The target is NrdH-redoxin from Actinomycetes, a small redox protein with a thioredoxin-like fold. The site addressed here consists of a strand, nearby loops and parts of the helices, and it presents aromatic side chains among charged ones.

Target sequence: MDPSQEQSAVSPGGAGDRGVLVEVLTKPGCHLCEEALAVTAEACAEFALEPVEVDLSADPEALARHAEEIPVLRIDGRVRDFWRFDPIRLRRMLREATAR

The starting design is a helical minibinder of 93 residues: QLLKKKIKKAVKKVAKKEAKKFYKSKKVQILATLALAYILDDAPSLKEALEYFQNKVVEIIEPTRKKEKIKEKFSPKETKKFAKRIFDAFLNQ

The predicted pose of the binder on its target:
Amino acid sequence: MDPSQEQSAVSPGGAGDRGVLVEVLTKPGCHLCEEALAVTAEACAEFALEPVEVDLSADPEALARHAEEIPVLRIDGRVRDFWRFDPIRLRRMLREATAR
Amino acid sequence: QLLKKKIKKAVKKVAKKEAKKFYKSKKVQILATLALAYILDDAPSLKEALEYFQNKVVEIIEPTRKKEKIKEKFSPKETKKFAKRIFDAFLNQ
Repeated sequence: MDPSQEQSAVSPGGAGDRGVLVEVLTKPGCHLCEEALAVTAEACAEFALEPVEVDLSADPEALARHAEEIPVLRIDGRVRDFWRFDPIRLRRMLREATAR
Repeated sequence: QLLKKKIKKAVKKVAKKEAKKFYKSKKVQILATLALAYILDDAPSLKEALEYFQNKVVEIIEPTRKKEKIKEKFSPKETKKFAKRIFDAFLNQ
């Protein structure tokens, strides 16, 4: 049996163990996306969450819809921020979402 | 839909009076509209919504401010004043 499979399946992505889904919508060649992912990962770690990167290249309609605003922060299916994410507001939103 | 129409109307109302320096770019107008739409969908409080919108508009206008050489009239402080007028105009519709 593979004990490392438990660790990988629990921590990464999705709705998370806390019932909160944090997504960062990205696209190829996005120069702001690395910073956005880093800011989001730092904030999420404080709440025992990990963000999910959603590469919109696999969804041309969504990519066309969001092209000018990528990267996009989405929490529980709702868009909350774009471009450079506000780290104070992000932590507040995560605090509120995990307290629900 | 209806929210997007209200947002566009508020932006156009303010832009008519101060457009030359704040809304010369169609991209700036589009992004400011999206920022307002996103924060109103979140709506944690009016104070927080205004602060977010003000900061995002500063971010959006920065390339235009440098290109247009309107440095002192569109400082971050002055840009936040214009953003507040847009925000208030939307709320009064």

On the target, the strand contributes V79, R80, D81 and F82, the loops E68, E69, W83, R84 and D86, and the helices L32, R89, R92 and M93. The binder meets this surface with its second and third helices. All structures are computed, and the effects on binding are estimates that no experiment has tested. Each mutant is built from and compared with the reference, the best design so far, which at first is the starting design.

The first mutant carries K56Y. In helix 3 of the binder, K56 forms a salt bridge with target D81, hydrogen-bonds to the backbone of F82 and R84, and lies against F82. Introduced into this binder, K56Y is predicted to be a large setback for binding. The mutant has no reliable placement on the target, probably because tyrosine cannot replace an ammonium group that serves several acceptors at once.

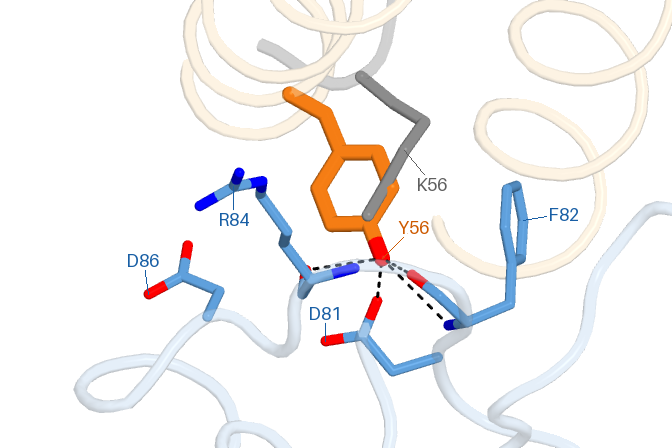
K56Y is shown with the old side chain in gray, the new one in orange, and target D81, F82, R84 and D86 in blue. Only one of the repeated predictions is pictured each time, with dashes for its possible hydrogen bonds; only those that persist from model to model count as bonds in the text.

E48R with K56I replaces the same lysine and also binder E48, the salt-bridge partner of target R92. The pair seems, in the model, highly unfavorable to binding. No dependable pose emerges. Arginine may repel R92, and isoleucine cannot make the lysine's polar bonds, but the two effects cannot be separated.

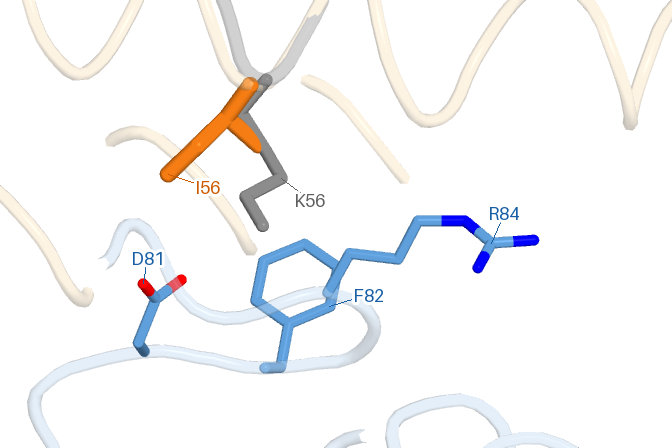
K56I is laid onto the reference pose beside target D81, F82 and R84.

K56F puts a phenyl ring where the lysine touches target D81, F82 and R84. Its computed effect on binding, judged against the reference, is a large reduction. The binder's position becomes uncertain, suggesting that a chance to stack with F82 does not repay the lost charge and hydrogen bonds.

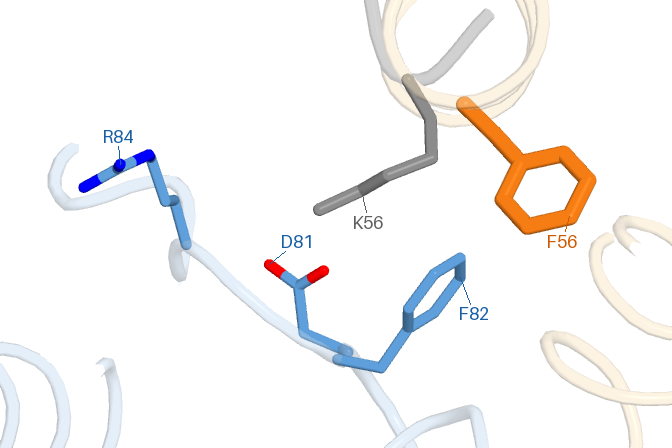
K56F is superimposed on the reference pose with target D81, F82 and R84.

E59Y changes a helix 3 glutamate that rests against target W83 and R84. This mutant is expected to bind far less avidly than the reference. There are no trustworthy contacts to explain why, although a rigid ring may fit poorly against the target loop.

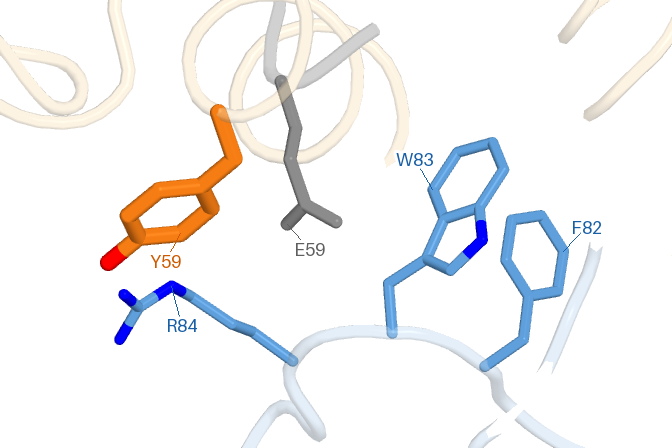
E59Y appears with target F82, W83 and R84.

D42R and K56Q alter both contact helices: binder D42 pairs with target R80 and R89, as K56 does with target D81. Together they are a severe setback for predicted binding. The complex is poorly defined. Plausibly, arginine is unwelcome among arginines and neutral glutamine is a poor substitute for lysine, though neither is tested alone.

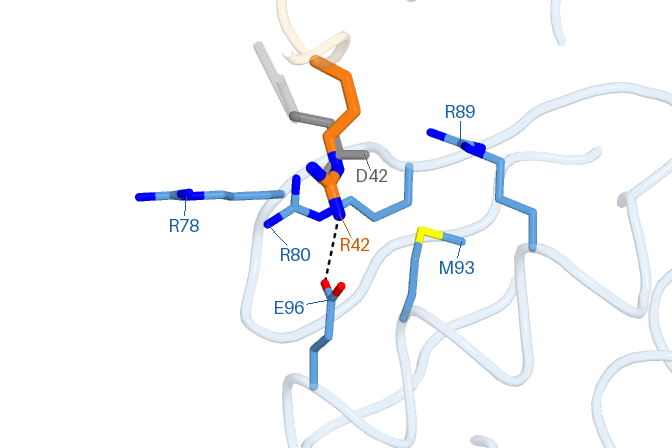
D42R is drawn among target R78, R80, R89, M93 and E96.

Y38D and Y52N remove two binder tyrosines. Y38 covers target V79 and F82, while Y52 hydrogen-bonds to target D81 and leans on R89. Placed in the reference, the changes appear strongly unfavorable to modeled binding. No convincing arrangement is found, and one possible cause is the cost of burying aspartate against nonpolar side chains.

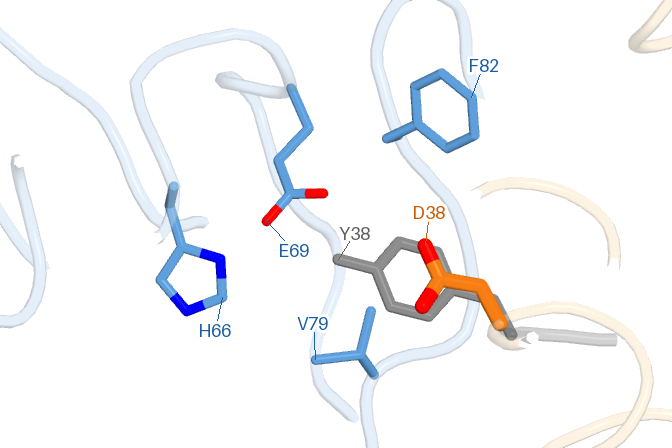
Y38D is laid onto the reference pose near target H66, E69, V79 and F82.

K56W substitutes the largest side chain for the lysine that bonds to target D81 and the neighboring backbone. The predicted effect is a steep reduction in binding. As with the other aromatic replacements, the pose is unresolved, which suggests that added surface cannot stand in for those polar bonds.

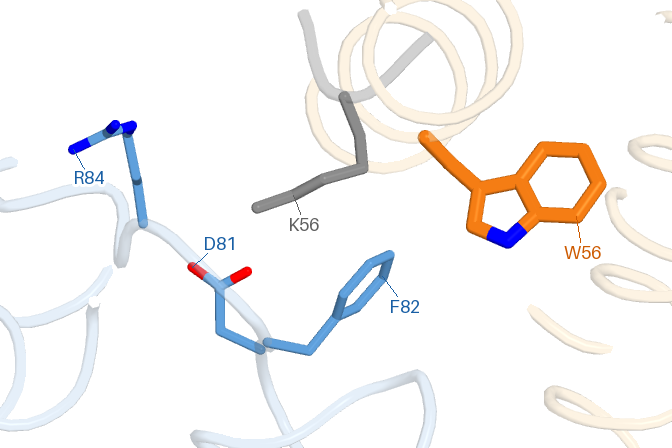
K56W is overlaid on the reference pose with target D81, F82 and R84.

Y52R with E59L replaces the binder's tyrosine beside target D81 and R89 and its glutamate beside target W83 and R84. The mutant is predicted to bind less avidly than the reference. It cannot be placed with confidence, so the contacts do not tell which change is responsible.

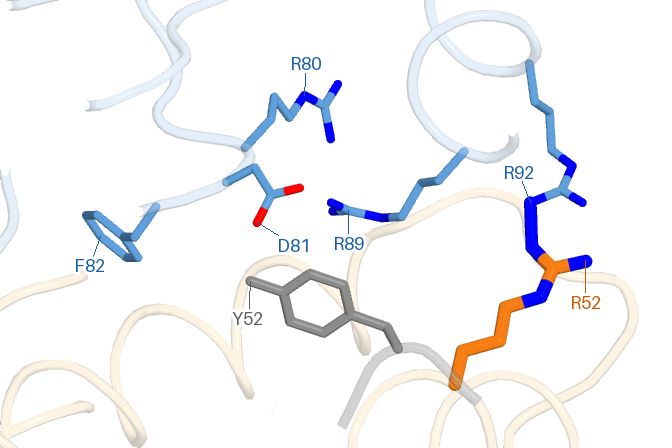
Y52R is shown with target R80, D81, F82, R89 and R92.

Y52N alone shortens the residue that contacts target D81 and R89. In this binder, it is computed to be a roughly neutral change for binding. Asparagine only grazes target D86 and R89. Salt bridges from binder D42 to target R80 and from binder E48 to target R92 disappear, while binder I60 reaches target W83. The tyrosine thus looks dispensable, which points toward Y38D as the likelier problem in the earlier pair. The starting design remains the reference.

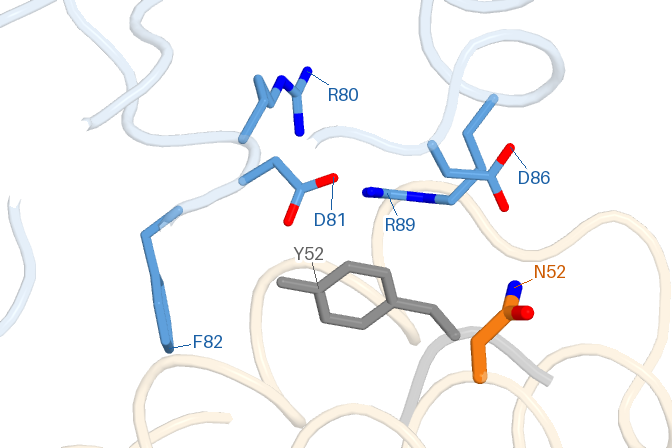
Y52N appears beside target R80, D81, F82, D86 and R89.

E48R and K56N replace the binder's salt-bridge partners for target R92 and D81, respectively. The combination seems very unfavorable to predicted binding. No secure pose results, in keeping with the other replacements of K56, although the charge reversal at position 48 may contribute.

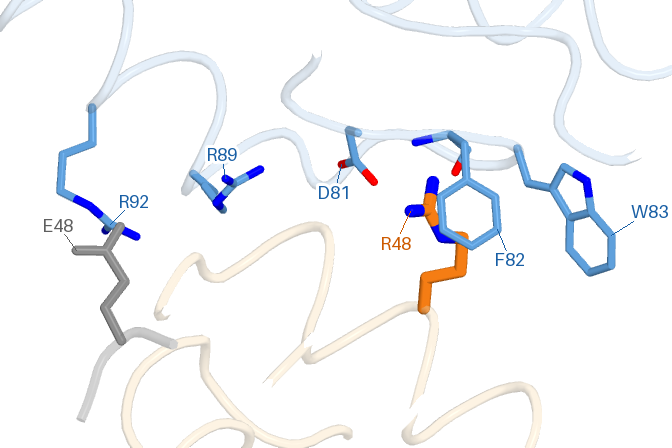
E48R is laid onto the reference pose with target D81, F82, W83, R89 and R92.

I30R changes a helix 2 residue that has no consistent contact with the target. Its effect on binding, judged against the reference, is a large predicted improvement. R30 forms salt bridges with target E68 and E69, so the likely reason is that a long, positive side chain reaches an acidic loop that isoleucine cannot use. Elsewhere, target R92 exchanges binder E48 for D42 as its partner, and D42 also meets target M93. This mutant becomes the reference.

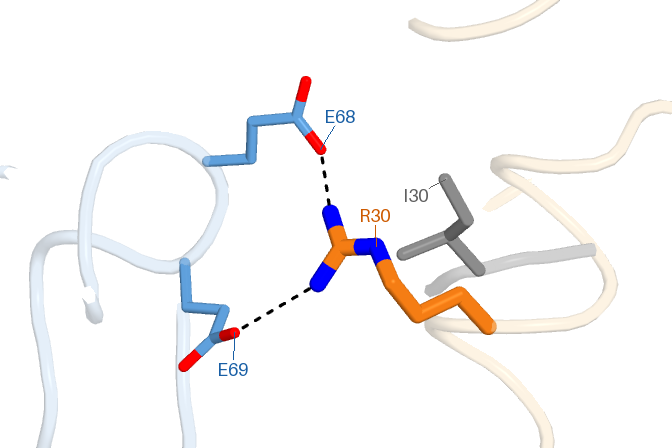
I30R is shown with target E68 and E69.

D41Q removes the charge from a binder aspartate that now pairs with target R78 and R80. The mutant is expected to bind less tightly than the reference. Glutamine merely brushes target V79 and R80, and contacts from binder L34 to target E69 and from binder D42 to target R92 lapse. The arginines apparently need a negative partner here.

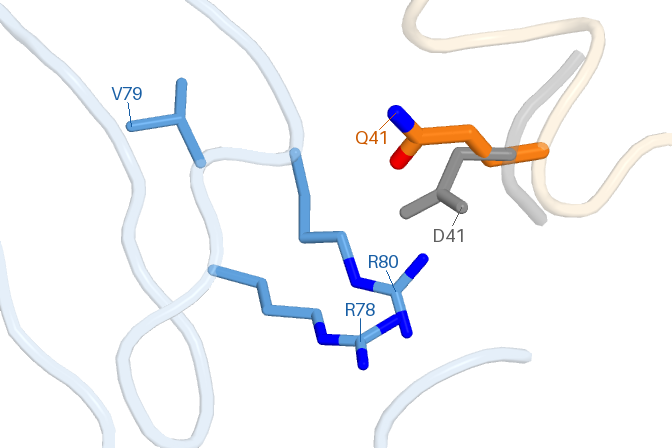
D41Q is drawn beside target R78, V79 and R80.

Y38L with D41E changes the tyrosine lying on target V79, R80 and F82 and the aspartate paired with target R78 and R80. Introduced together, they are an improvement for modeled binding. L38 sits against R80 and F82, and E41 keeps both salt bridges. Binder K27, L34 and I39 gain packing against target E68, F82 and R89, respectively. Helix 2 may settle more closely, though neither change can take sole credit. Both join I30R in the reference.

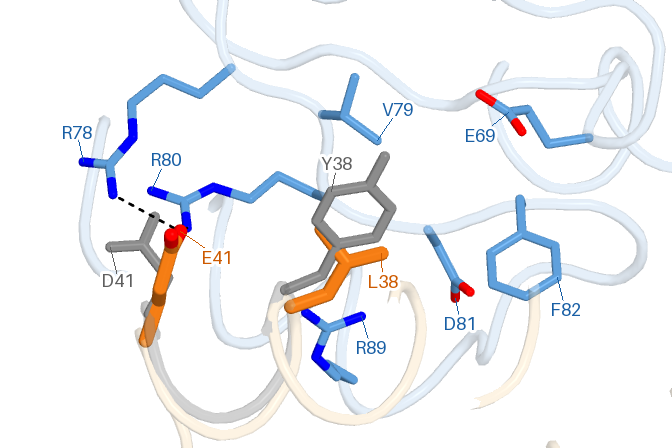
Y38L and D41E appear with target E69, R78, V79, R80, D81, F82 and R89.

P76E lies in helix 4, where the proline makes no lasting contact with the target. The change seems inconsequential for predicted binding. Glutamate finds no partner either, presumably because it is too far away, and it is not kept.

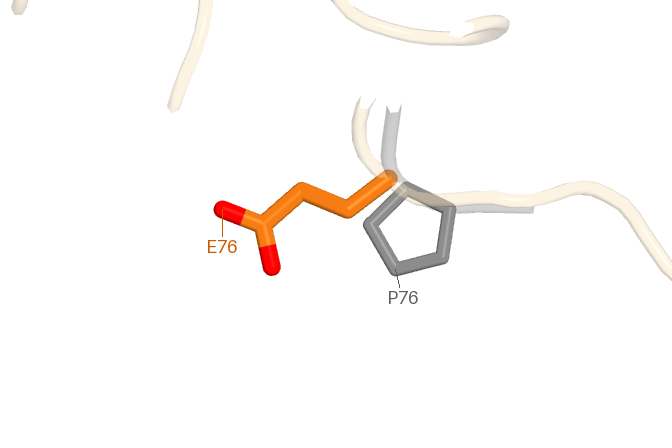
P76E is shown with no target residue close enough to draw.

P63I replaces a helix 3 proline that touches target W83. The computed effect on binding is an improvement over the reference. Isoleucine also rests on W83, and binder Y52 gains a contact with target D86. The branched side chain may cover the indole better, or removing proline may make the helix more regular. P63I is carried forward.

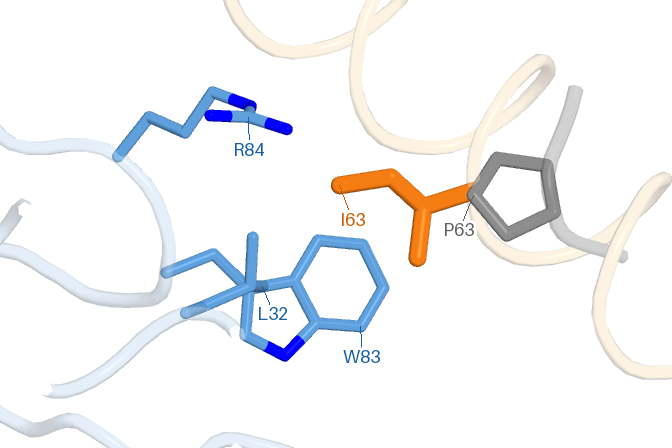
P63I is drawn with target L32, W83 and R84.

P44Y changes a binder loop residue that lies against target R92. The mutant is predicted to bind about as well as the reference. Tyrosine preserves that contact, while binder L38 loses target D81 and F82 and binder I39 loses target R89. The larger ring appears to bring no net benefit, and proline stays.

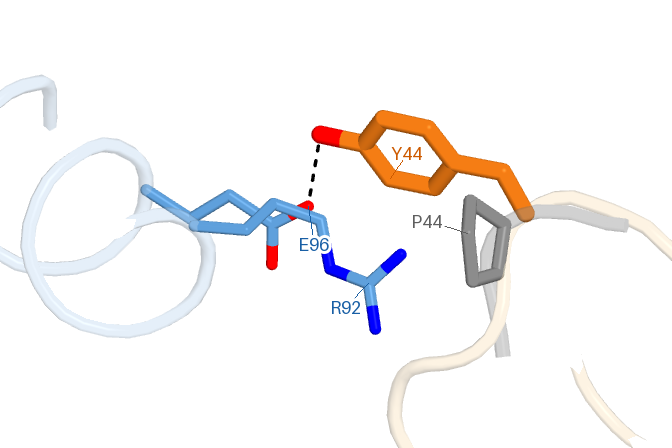
P44Y appears beside target R92 and E96.

K56H with I60L replaces the lysine bonded to target D81 and the nearby backbone, along with an isoleucine resting on target F82. In this binder, the pair is a major setback for predicted binding. H56 hydrogen-bonds to D81 and touches F82, but lacks the salt bridge and backbone bonds, while L60 contacts target W83 instead of F82. Binder E59 trades its backbone bond to target R84 for a salt bridge, and binder L31 and D42 lose packing on target F82 and R80, respectively. Either change could be responsible.

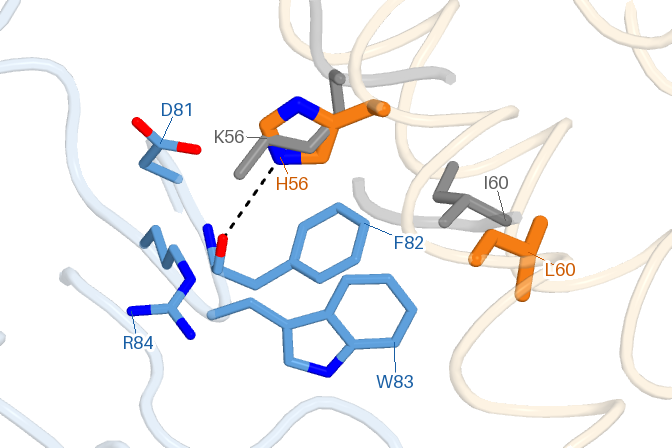
K56H and I60L are shown with target D81, F82, W83 and R84.

I60M changes only the isoleucine on target F82. Placed in the reference, it seems highly unfavorable to computed binding. Methionine, like leucine, contacts target W83 instead, and binder D42 loses its packing on target R80. Hydrophobicity alone appears insufficient, and the β-branched shape of isoleucine may be what fits against F82.

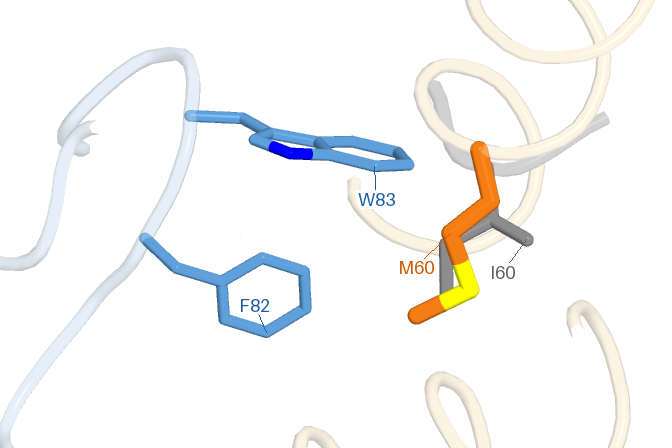
I60M is drawn next to target F82 and W83.

Y52N with I63R replaces the tyrosine contacting target D81, D86 and R89 and the isoleucine on target W83. The predicted effect on binding, judged against the reference, is about neutral. N52 touches only R89, while R63 keeps W83 and reaches target L32. Binder L38 loses target D81 and F82, and binder I39 loses target R89. The aliphatic part of arginine may substitute for isoleucine, although opposing effects could also cancel. Neither change is kept.

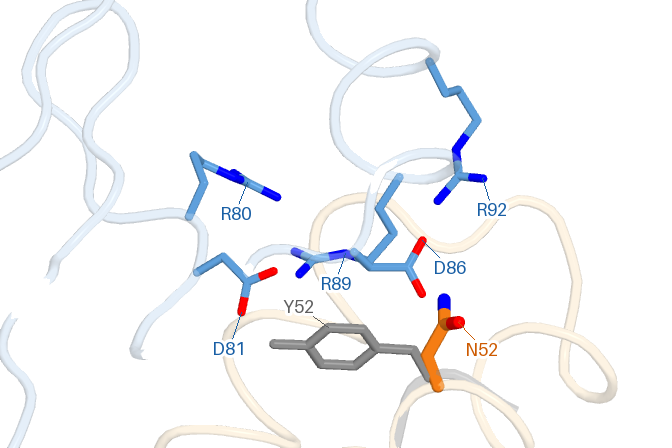
Y52N is shown among target R80, D81, D86, R89 and R92.

The best design of the series carries I30R, Y38L, D41E and P63I. Its interface is modeled with confidence, and it is predicted to bind far better than the starting design.

Its sequence is: QLLKKKIKKAVKKVAKKEAKKFYKSKKVQRLATLALALILEDAPSLKEALEYFQNKVVEIIEITRKKEKIKEKFSPKETKKFAKRIFDAFLNQ

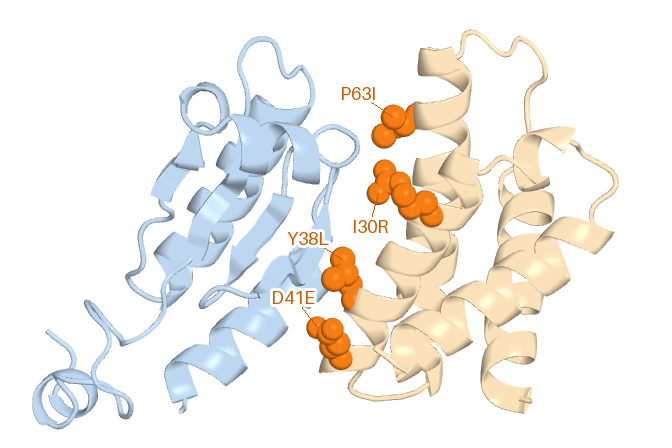
The final complex shows the target in pale blue and the binder in pale orange, with side chains that differ from the start as orange spheres.

Against this target, the predictions favor a fitted nonpolar center flanked by complementary charges. Binder L31, L34, A35, L38 and I60 gather around target F82, while L31, E59 and I63 cover target W83. Position 60 does best with isoleucine, and position 63 prefers isoleucine to proline. Position 56 calls for lysine, which engages target D81 and the backbone of F82 and R84 together; every mutant lacking it fares far worse.

On the flanks, the predictions favor arginine at binder position 30, facing target E68 and E69, and acidic residues at 41 and 42, facing the target's cluster of R78, R80, R89 and R92. Binder positions 44, 52 and 76 allow some variation. The changes to avoid are replacing K56, neutralizing position 41, placing tyrosine at 59 or methionine at 60 and, on the less direct evidence of paired changes, placing aspartate at 38 or arginine at 42.